The surface this nanobody covers is mostly helical, a mix of hydrophobic and polar side chains bordered by loop residues. It belongs to a Myb/SANT-like domain-containing protein from Thalictrum thalictroides. Every structure and every effect on binding described here is predicted by computation, not measured.

Target sequence: MSQRGTGFRPLEDQLLCEAYVLHSTDVVVGAYQKNDDMWKKIQTTFNHEAVDKNNLDHRTIKSLECRWDKISPAV

Starting nanobody: QVQLVESGGGLVQPGGSLRLSCAASRSVSDFILMGWYRQAPGKERESVASHLPDDRKFYADSVKGRFTISRDNAKNTVYLQMNSLKPEDTAVYYCTTLDRKTRKVSWGQGTQVTVSS

This is the structural model for those sequences.
């Protein structure tokens, strides 16, 4: 069977949650944090862990944002 | 919205052990993630260990093999067993949660861990 191109593996969902917690807006000056700046930091942290440490594929900011909107609560 | 109460920090010699506890005011099933983060003076916060509902766990490279995260669902409590402590582990340790429904991140007040000879 061909690969499901954009599917996130369980490890990737974990890494995204970790990066989100680390860089969430409550750690920036006031309520003025730019969404793009936060997601750049999330991407950098995510790809460092996923690509450099776990031999996974690089994910774009768009891919991470899309997955974040779709992450299901734990069953 | 959620109260997180950390305990178990303190002063310990290198090579020693401590166990941190974090009691949440809501069911562990409410969270995508319960975890521990730390911040040393002059450094950025960093992830230490995290627990996901499907029993997946994450450990920072610097603590693998030395720290163990666990969870007692009946008490809505997550633990961090810290063994073979090093001076580099000195930091304020924060319990964190990521809410399943709202996606809001909550942080506890922090508990100081100091590893000094």
């Amino acid at each position: 069977m061909s690969q499901r191109g954009t599917g996130f593996r369980p490890l990737e969902d974990q890494l995204l949650c970790e990066a989100y917690v680390l860089h969430s807006t409550d750690v920036v000056v006031g309520a003025y944090q730019k969404n793009d700046d936060m997601w750049k930091k999330i991407q950098t942290t995510f790809n460092h862990e996923a690509v450099d440490k776990n031999n996974l594929d690089h994910r774009t900011i768009k891919s991470l944002e899309c997955r974040w909107d779709k992450i299901s609560p734990a069953v | 919205q959620v109260q997180l109460v950390e305990s178990g920090g303190g002063l310990v010699q290198p090579g020693g052990s401590l166990r941190l506890s974090c009691a949440a005011s809501r069911s562990v099933s409410d969270f995508i993630l319960m975890g521990w983060y730390r911040q040393a003076p002059g450094k950025e916060r960093e992830s230490v260990a995290s627990h996901l509902p499907d029993d997946r766990k994450f450990y920072a490279d610097s603590v693998k093999g030395r720290f163990t995260i666990s969870r007692d669902n009946a008490k809505n409590t997550v633990y961090l067993q810290m063994n073979s402590l090093k001076p580099e582990d000195t930091a304020v340790y924060y319990c964190t949660t990521l809410d399943r429904k709202t996606r809001k991140v909550s942080w506890g007040q922090g508990t100081q861990v100091t590893v000094s000879s």

Residues are numbered sequentially along each chain, not by an antibody scheme. Each step makes a substitution in the baseline, the best design so far, which is replaced only when a variant comes out ahead.

Problem: The binder's Arg103, in CDR3, lies against the target's Trp68 and hydrogen-bonds to the backbone of Trp68 and Ile71. What does R103T do?

Solution: Predicted affinity holds steady, and the baseline stays. Threonine loses the hydrogen bonds but touches Trp68 and Ser72, so arginine's bonds seem to give little net advantage.

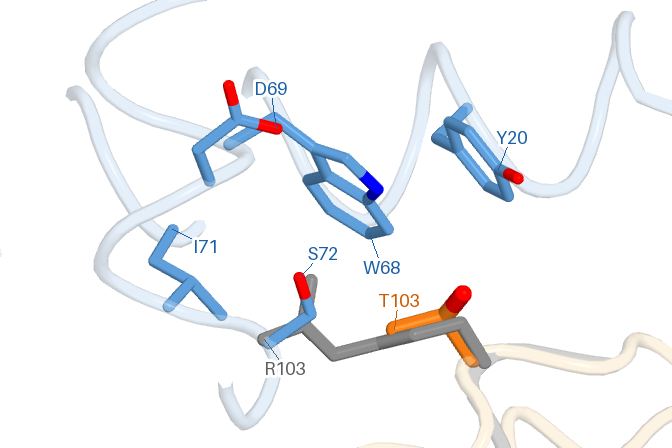
R103T near the target's Trp68, Ile71 and Ser72, with the old side chain gray, the new one orange and target residues blue. Only one of the repeated predictions is pictured each time, with dashes for its possible hydrogen bonds; the text follows the consensus of the predictions, so the two can differ.

Problem: In CDR2, Leu52 rests against the target's Gln14. How does L52F fare?

Solution: The predicted effect is positive, and Phe52 enters the baseline. The ring keeps Gln14 and also reaches the target's Glu18. Its broad face probably covers the carbon portions of these polar side chains better than leucine does.

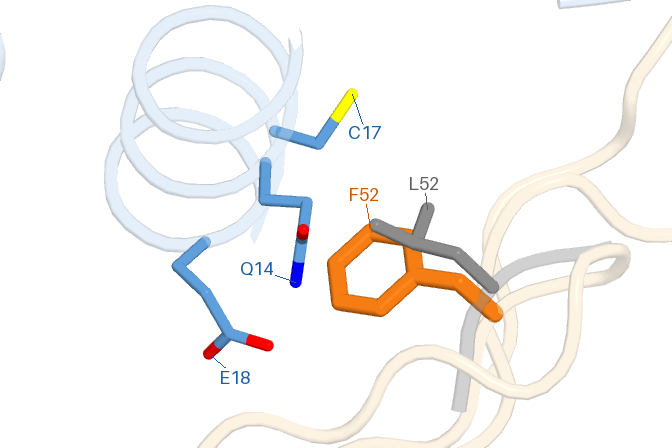
L52F beside the target's Gln14, Cys17 and Glu18.

Problem: Arg100 in CDR3 leans on the target's Pro73. What follows from R100A?

Solution: The prediction is about even, so arginine stays. Alanine still touches Pro73, suggesting that this contact needs neither length nor charge. Elsewhere, the binder's Phe58 loses touch with the target's Glu49.

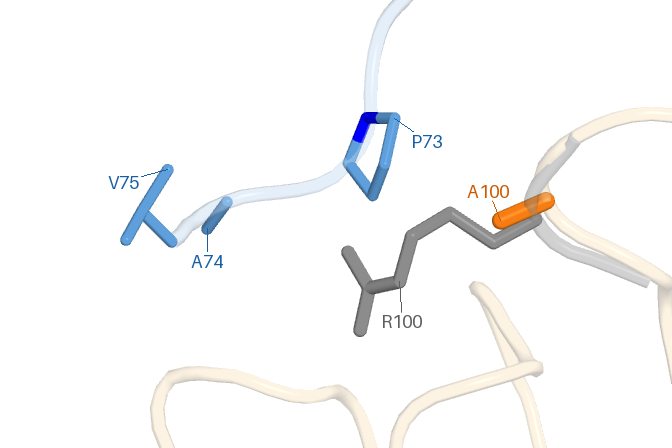
R100A with the target's Pro73, Ala74 and Val75.

Problem: Leu33 in CDR1 sits against the target's Cys17, Glu18 and Val21. What is the effect of L33A?

Solution: Predicted affinity hardly moves, and leucine is retained. Alanine makes no lasting contact, while the binder's Trp107 gains one with Val21 and Phe58 leaves Glu49. Neighbouring residues may cover this patch well enough without leucine.

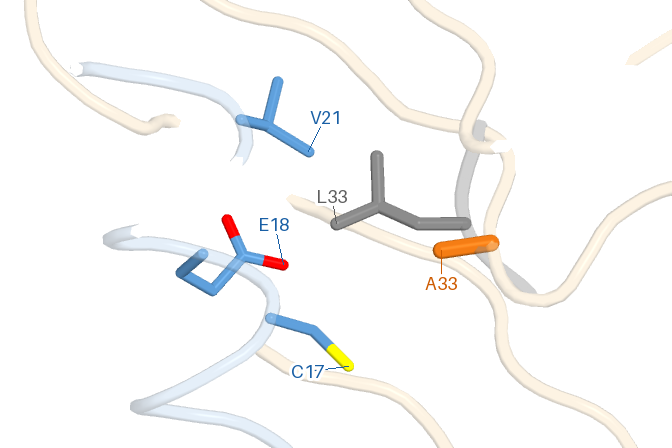
L33A facing the target's Cys17, Glu18 and Val21.

Problem: Arg103 still touches the target's Trp68 and bonds to the backbone there and at Ile71. How does R103F compare?

Solution: It comes out level in the prediction and is not adopted. The ring cannot form those bonds, but it spreads over Trp68, Ile71, Ser72 and Pro73, which may compensate. The binder's Arg45 also meets the target's Leu22, while Arg56 leaves Pro10.

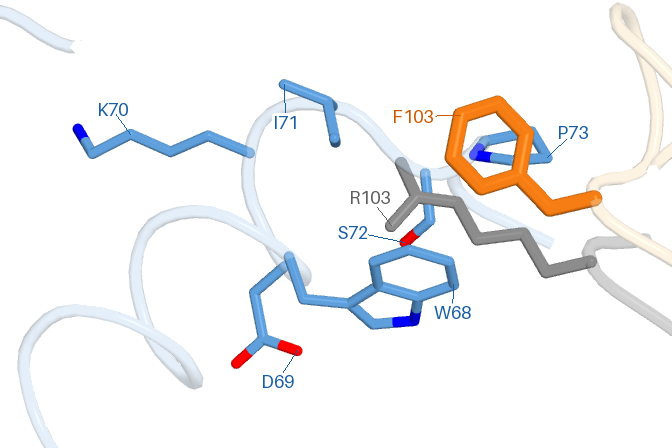
R103F alongside the target's residues from Trp68 to Pro73.

Problem: What happens when the same arginine, bonded to the backbone of the target's Trp68 and Ile71, undergoes R103K?

Solution: Predicted affinity rises, and Lys103 is carried forward. Lysine bonds to the backbone of Trp68, Asp69 and Ile71 and lies against Trp68 and Ile71, though the binder's Arg56 loses Pro10. Carbonyl oxygens exposed at the end of a helix attract positive charge, and lysine's compact tip probably fits among them better than arginine's flat one. Threonine and phenylalanine offer no such charge.

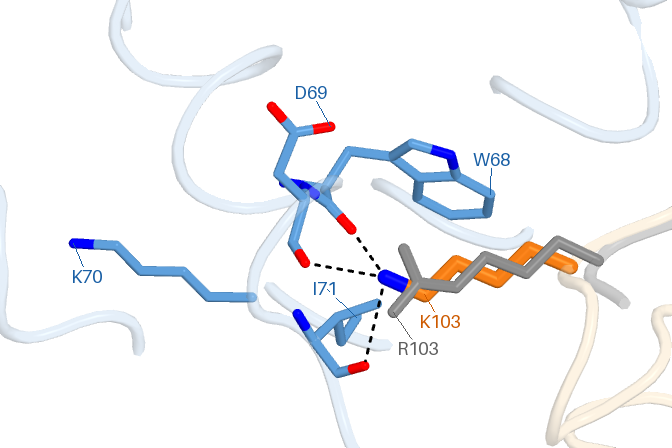
R103K with the target's Trp68, Asp69, Lys70 and Ile71.

Problem: Leu98 in CDR3 nestles against the target's Cys17, Val21 and Trp68. Where does L98I lead?

Solution: The predicted effect is neutral, and leucine remains. Isoleucine meets the same residues, so this hydrophobic patch appears to accept either shape. Elsewhere, the binder's Phe58 and Asp61 lose contact with the target's Glu49 and Lys53, respectively.

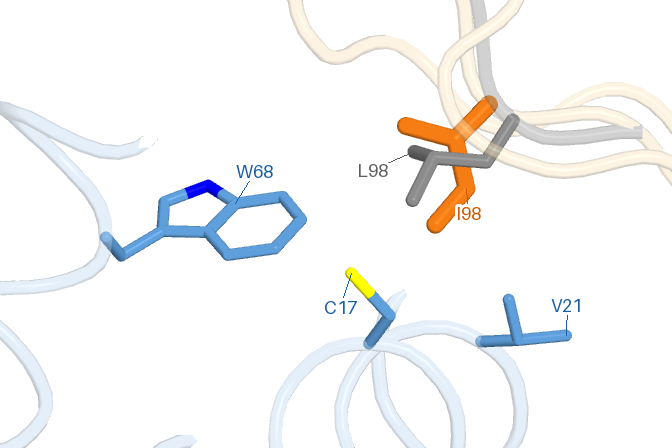
L98I among the target's Cys17, Val21 and Trp68.

Problem: Asp54 in CDR2 has no lasting contact with the target. What does D54I bring?

Solution: The prediction shows no real difference, and the baseline stands. Isoleucine only grazes the target's Val75, probably burying too little surface to matter.

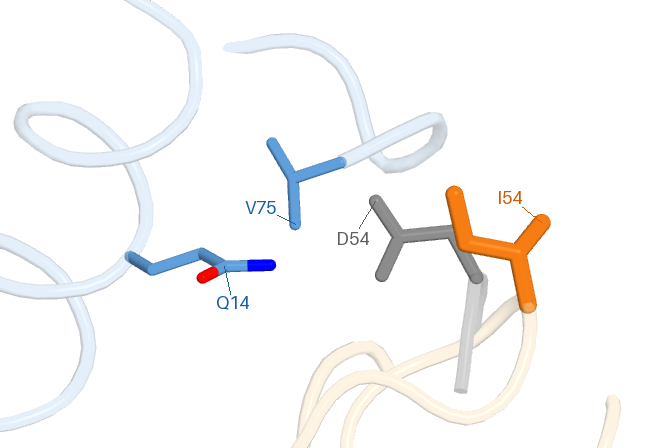
D54I with the target's Gln14 and Val75.

Problem: In the current baseline, Leu33 touches the target's Cys17 and Val21. How does L33W fare?

Solution: Predicted affinity falls sharply, and the substitution is dropped. Tryptophan touches the same residues, but the nanobody shifts on the target. Its Tyr37 loses a hydrogen bond to Glu18, Phe58 trades Glu18 and Glu49 for Gln14, and Leu98 picks up Tyr20. Since alanine is tolerated, the likely trouble is bulk that displaces the surrounding interface.

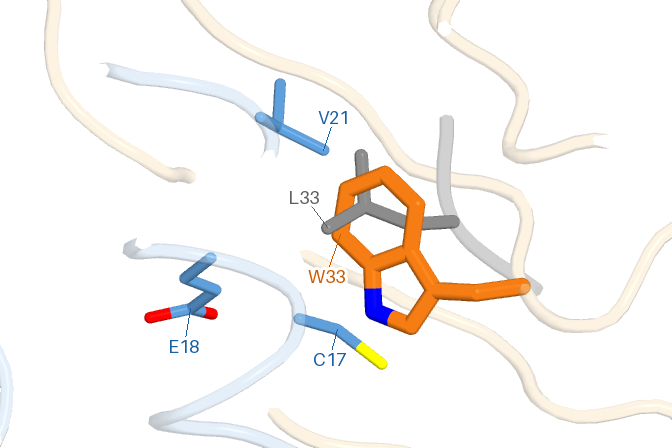
L33W against the target's Cys17, Glu18 and Val21.

Problem: Phe58 in CDR2 contacts the target's Leu15, Glu18 and Glu49. What comes of F58L?

Solution: The variant comes out ahead in the prediction and becomes the baseline. Leucine keeps Glu18 and exchanges the other partners for Leu11 and Gln14. The binder's Ser50 now presses against Glu18, while Tyr37 loses a hydrogen bond to it. A smaller, branched side chain may settle more comfortably along this helix.

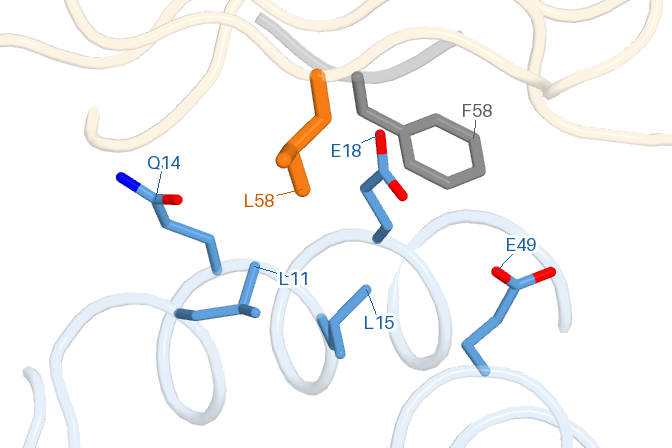
F58L with the target's Leu11, Gln14, Leu15, Glu18 and Glu49.

Problem: Arg100 now makes a backbone hydrogen bond with the target's Ser72. What does R100A do in this setting?

Solution: Predicted affinity is again much the same, so arginine stays. Alanine rests on Pro73 and the Ser72 bond disappears, which suggests that the bond adds little.

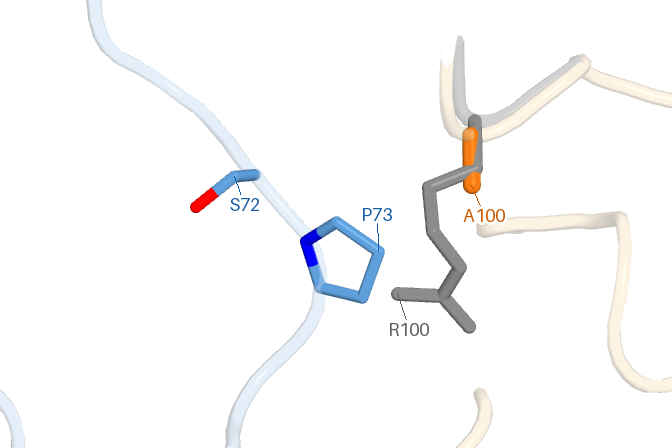
R100A next to the target's Ser72 and Pro73.

Problem: Lys101 in CDR3 just brushes the target's Pro73 and Val75. What is the effect of K101R?

Solution: It ties in the prediction and is set aside. Arginine keeps the charge but finds no stable partner, as might be expected at the fringe of an interface.

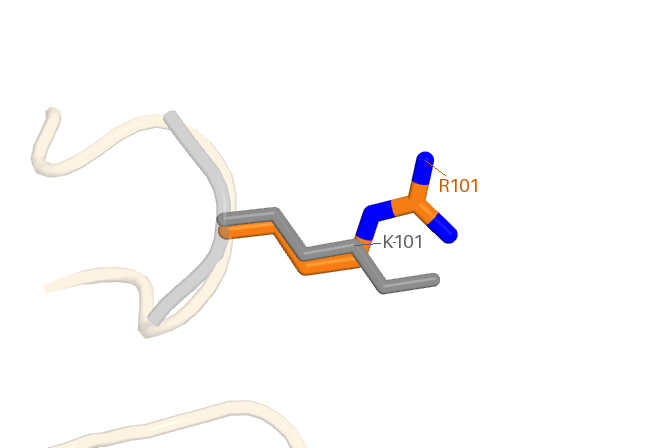
K101R, with no target residue near enough to be drawn.

Problem: Arg56 in CDR2 lies against the target's Pro10 and Gln14. How does R56N compare?

Solution: The predicted effect is negligible, and arginine is kept. The shorter asparagine makes only a glancing contact with Gln14, so arginine's reach to Pro10 appears dispensable.

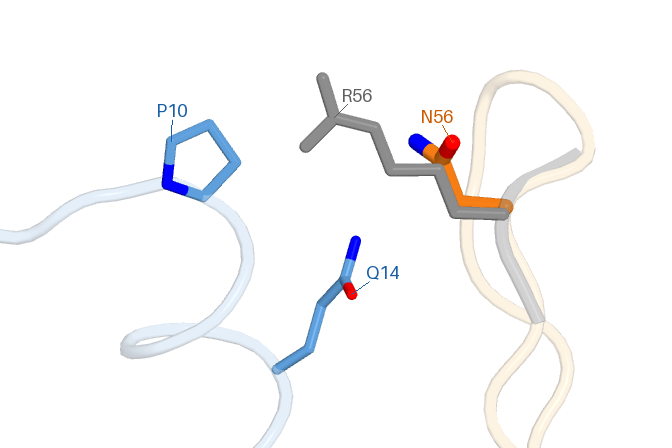
R56N beside the target's Pro10 and Gln14.

Problem: Met34 in CDR1 makes no sustained contact with the target. What follows from M34T?

Solution: Predicted affinity is essentially unchanged, as is the baseline. Threonine also stays clear of the target. The binder's Leu33 gains Val21 as Leu98 loses it, and Arg45 meets Leu22, indirect changes that may offset one another.

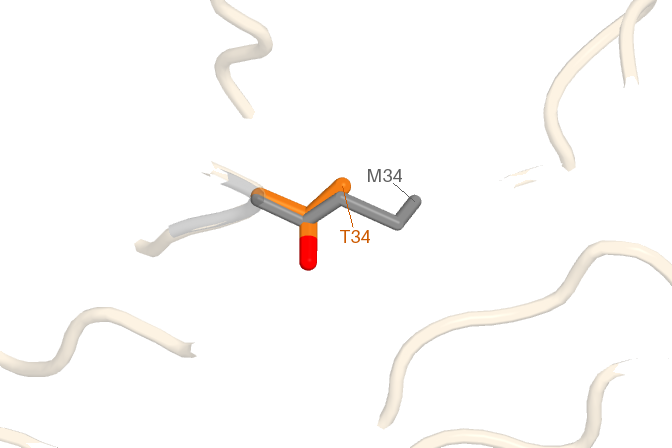
M34T, with no target residue close enough to show.

Problem: Asp54 still has no regular partner on the target. Where does D54G lead?

Solution: It comes out even in the prediction, and aspartate remains. Glycine makes no lasting contact either. With isoleucine also neutral, the target seems largely indifferent to this side chain.

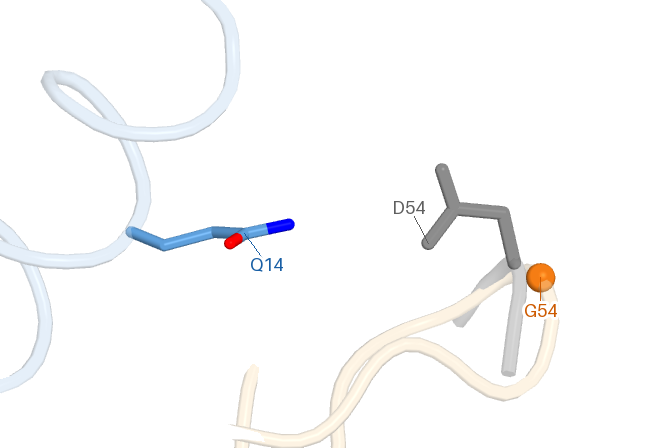
D54G with the target's Gln14.

Problem: Lys104 in CDR3 has no persistent contact with the target. What does K104S do?

Solution: Predicted affinity stays about where it is, and lysine is retained. Serine is likewise unengaged, so the positive charge here probably contributes little.

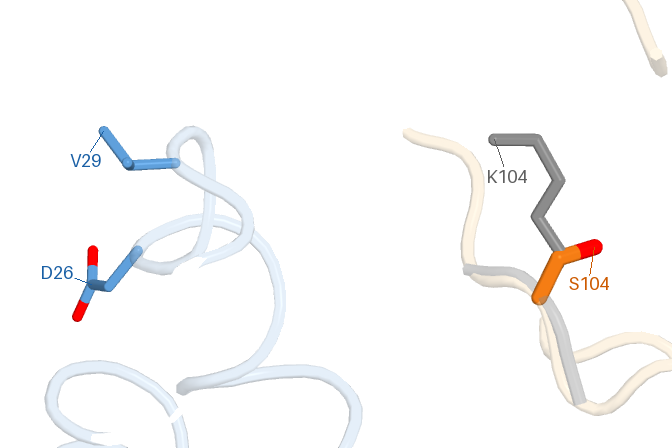
K104S with the target's Asp26 and Val29.

Problem: Arg56 continues to touch the target's Pro10 and Gln14. What comes of R56Y?

Solution: The prediction is level, and the baseline holds. Tyrosine rests on Gln14 but misses Pro10. Charged, small polar and aromatic residues all fare alike here, which suggests a permissive edge of the site.

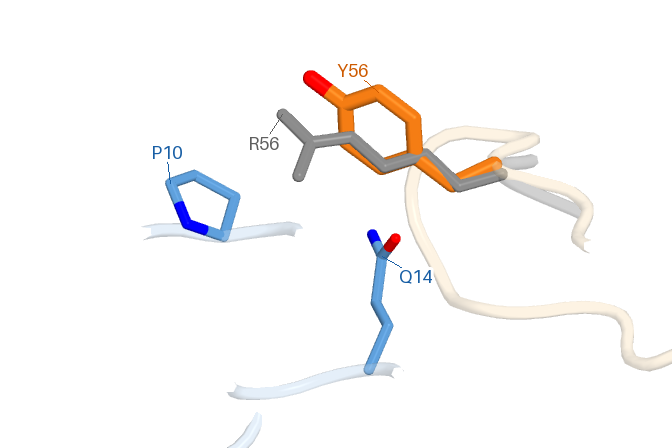
R56Y near the target's Pro10 and Gln14.

Problem: Val105 in CDR3 sits against the target's Tyr20 and Val21. How does V105Y fare?

Solution: The predicted effect is strongly negative, and valine stays. The variant yields no reliable bound arrangement, so its contacts cannot be described. A plausible explanation is that tyrosine is too large for the space valine fills against the helix.

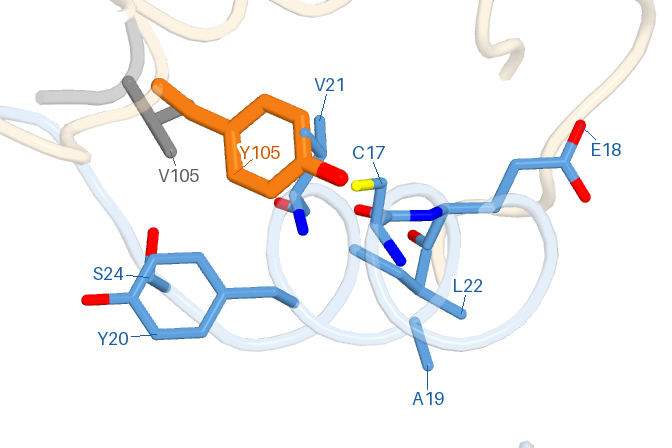
V105Y laid onto the baseline's pose, with the target's Cys17 through Leu22 and Ser24.

Problem: Phe52 currently rests on the target's Gln14. What is the effect of F52Y?

Solution: The variant comes out behind in the prediction, so phenylalanine is kept. Tyrosine still touches Gln14 and adds hydrogen bonds to its backbone and to Glu18. The binder's Tyr37 and Ser47 also gain bonds to Glu18, while Leu33 and Ser50 stop packing against it. The contacts do not clearly explain the loss, though burying a hydroxyl and loosening the packing may cost more than the new bonds return.

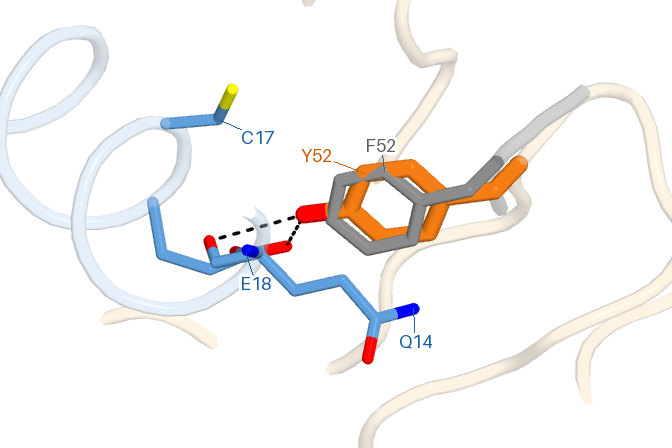
F52Y with the target's Gln14, Cys17 and Glu18.

The best design overall carries L52F, F58L and R103K. It comes out far ahead of the starting nanobody in the prediction, and its interface is modelled with confidence.

Final nanobody: QVQLVESGGGLVQPGGSLRLSCAASRSVSDFILMGWYRQAPGKERESVASHFPDDRKLYADSVKGRFTISRDNAKNTVYLQMNSLKPEDTAVYYCTTLDRKTKKVSWGQGTQVTVSS

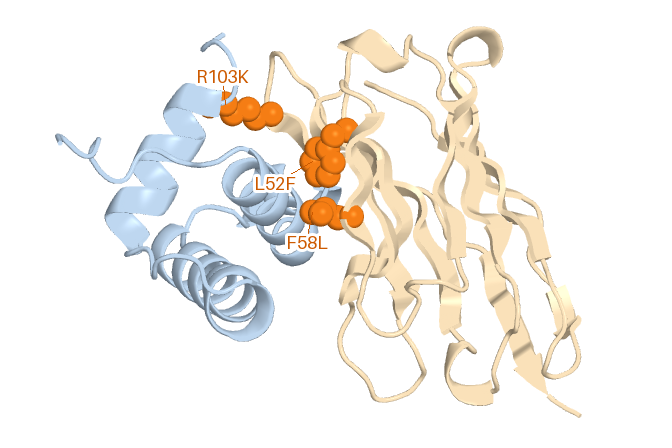
The whole final complex, with the target pale blue, the binder pale orange and the side chains that differ from the start as orange spheres.

The predictions favor a binder that fits closely along the target's helix from Leu11 to Leu22. Around the target's Cys17, Tyr20, Val21 and Trp68, they favor modest hydrophobic side chains: leucine or isoleucine at binder position 98, valine at 105, and leucine or alanine at 33. Toward Leu11, Gln14 and Glu18, they prefer phenylalanine at 52 and leucine at 58. At 103 they prefer lysine, whose charged tip meets the target's backbone at Trp68 and Asp69.

Other modelled contacts are untested by substitution. The binder's Tyr37 bonds to the backbone of Glu18 and covers Val21 and Leu22, Ser50 bonds to Glu18, Thr96 and Trp107 touch Val21, and Asp61 forms a salt bridge with Lys53. The substitutions tried at binder positions 34, 54, 56, 100, 101 and 104 make little predicted difference.

What the predictions disfavor most is a large aromatic residue at 33 or 105, where room seems limited. They also argue against adding a hydroxyl to the ring at 52, even though it brings extra hydrogen bonds.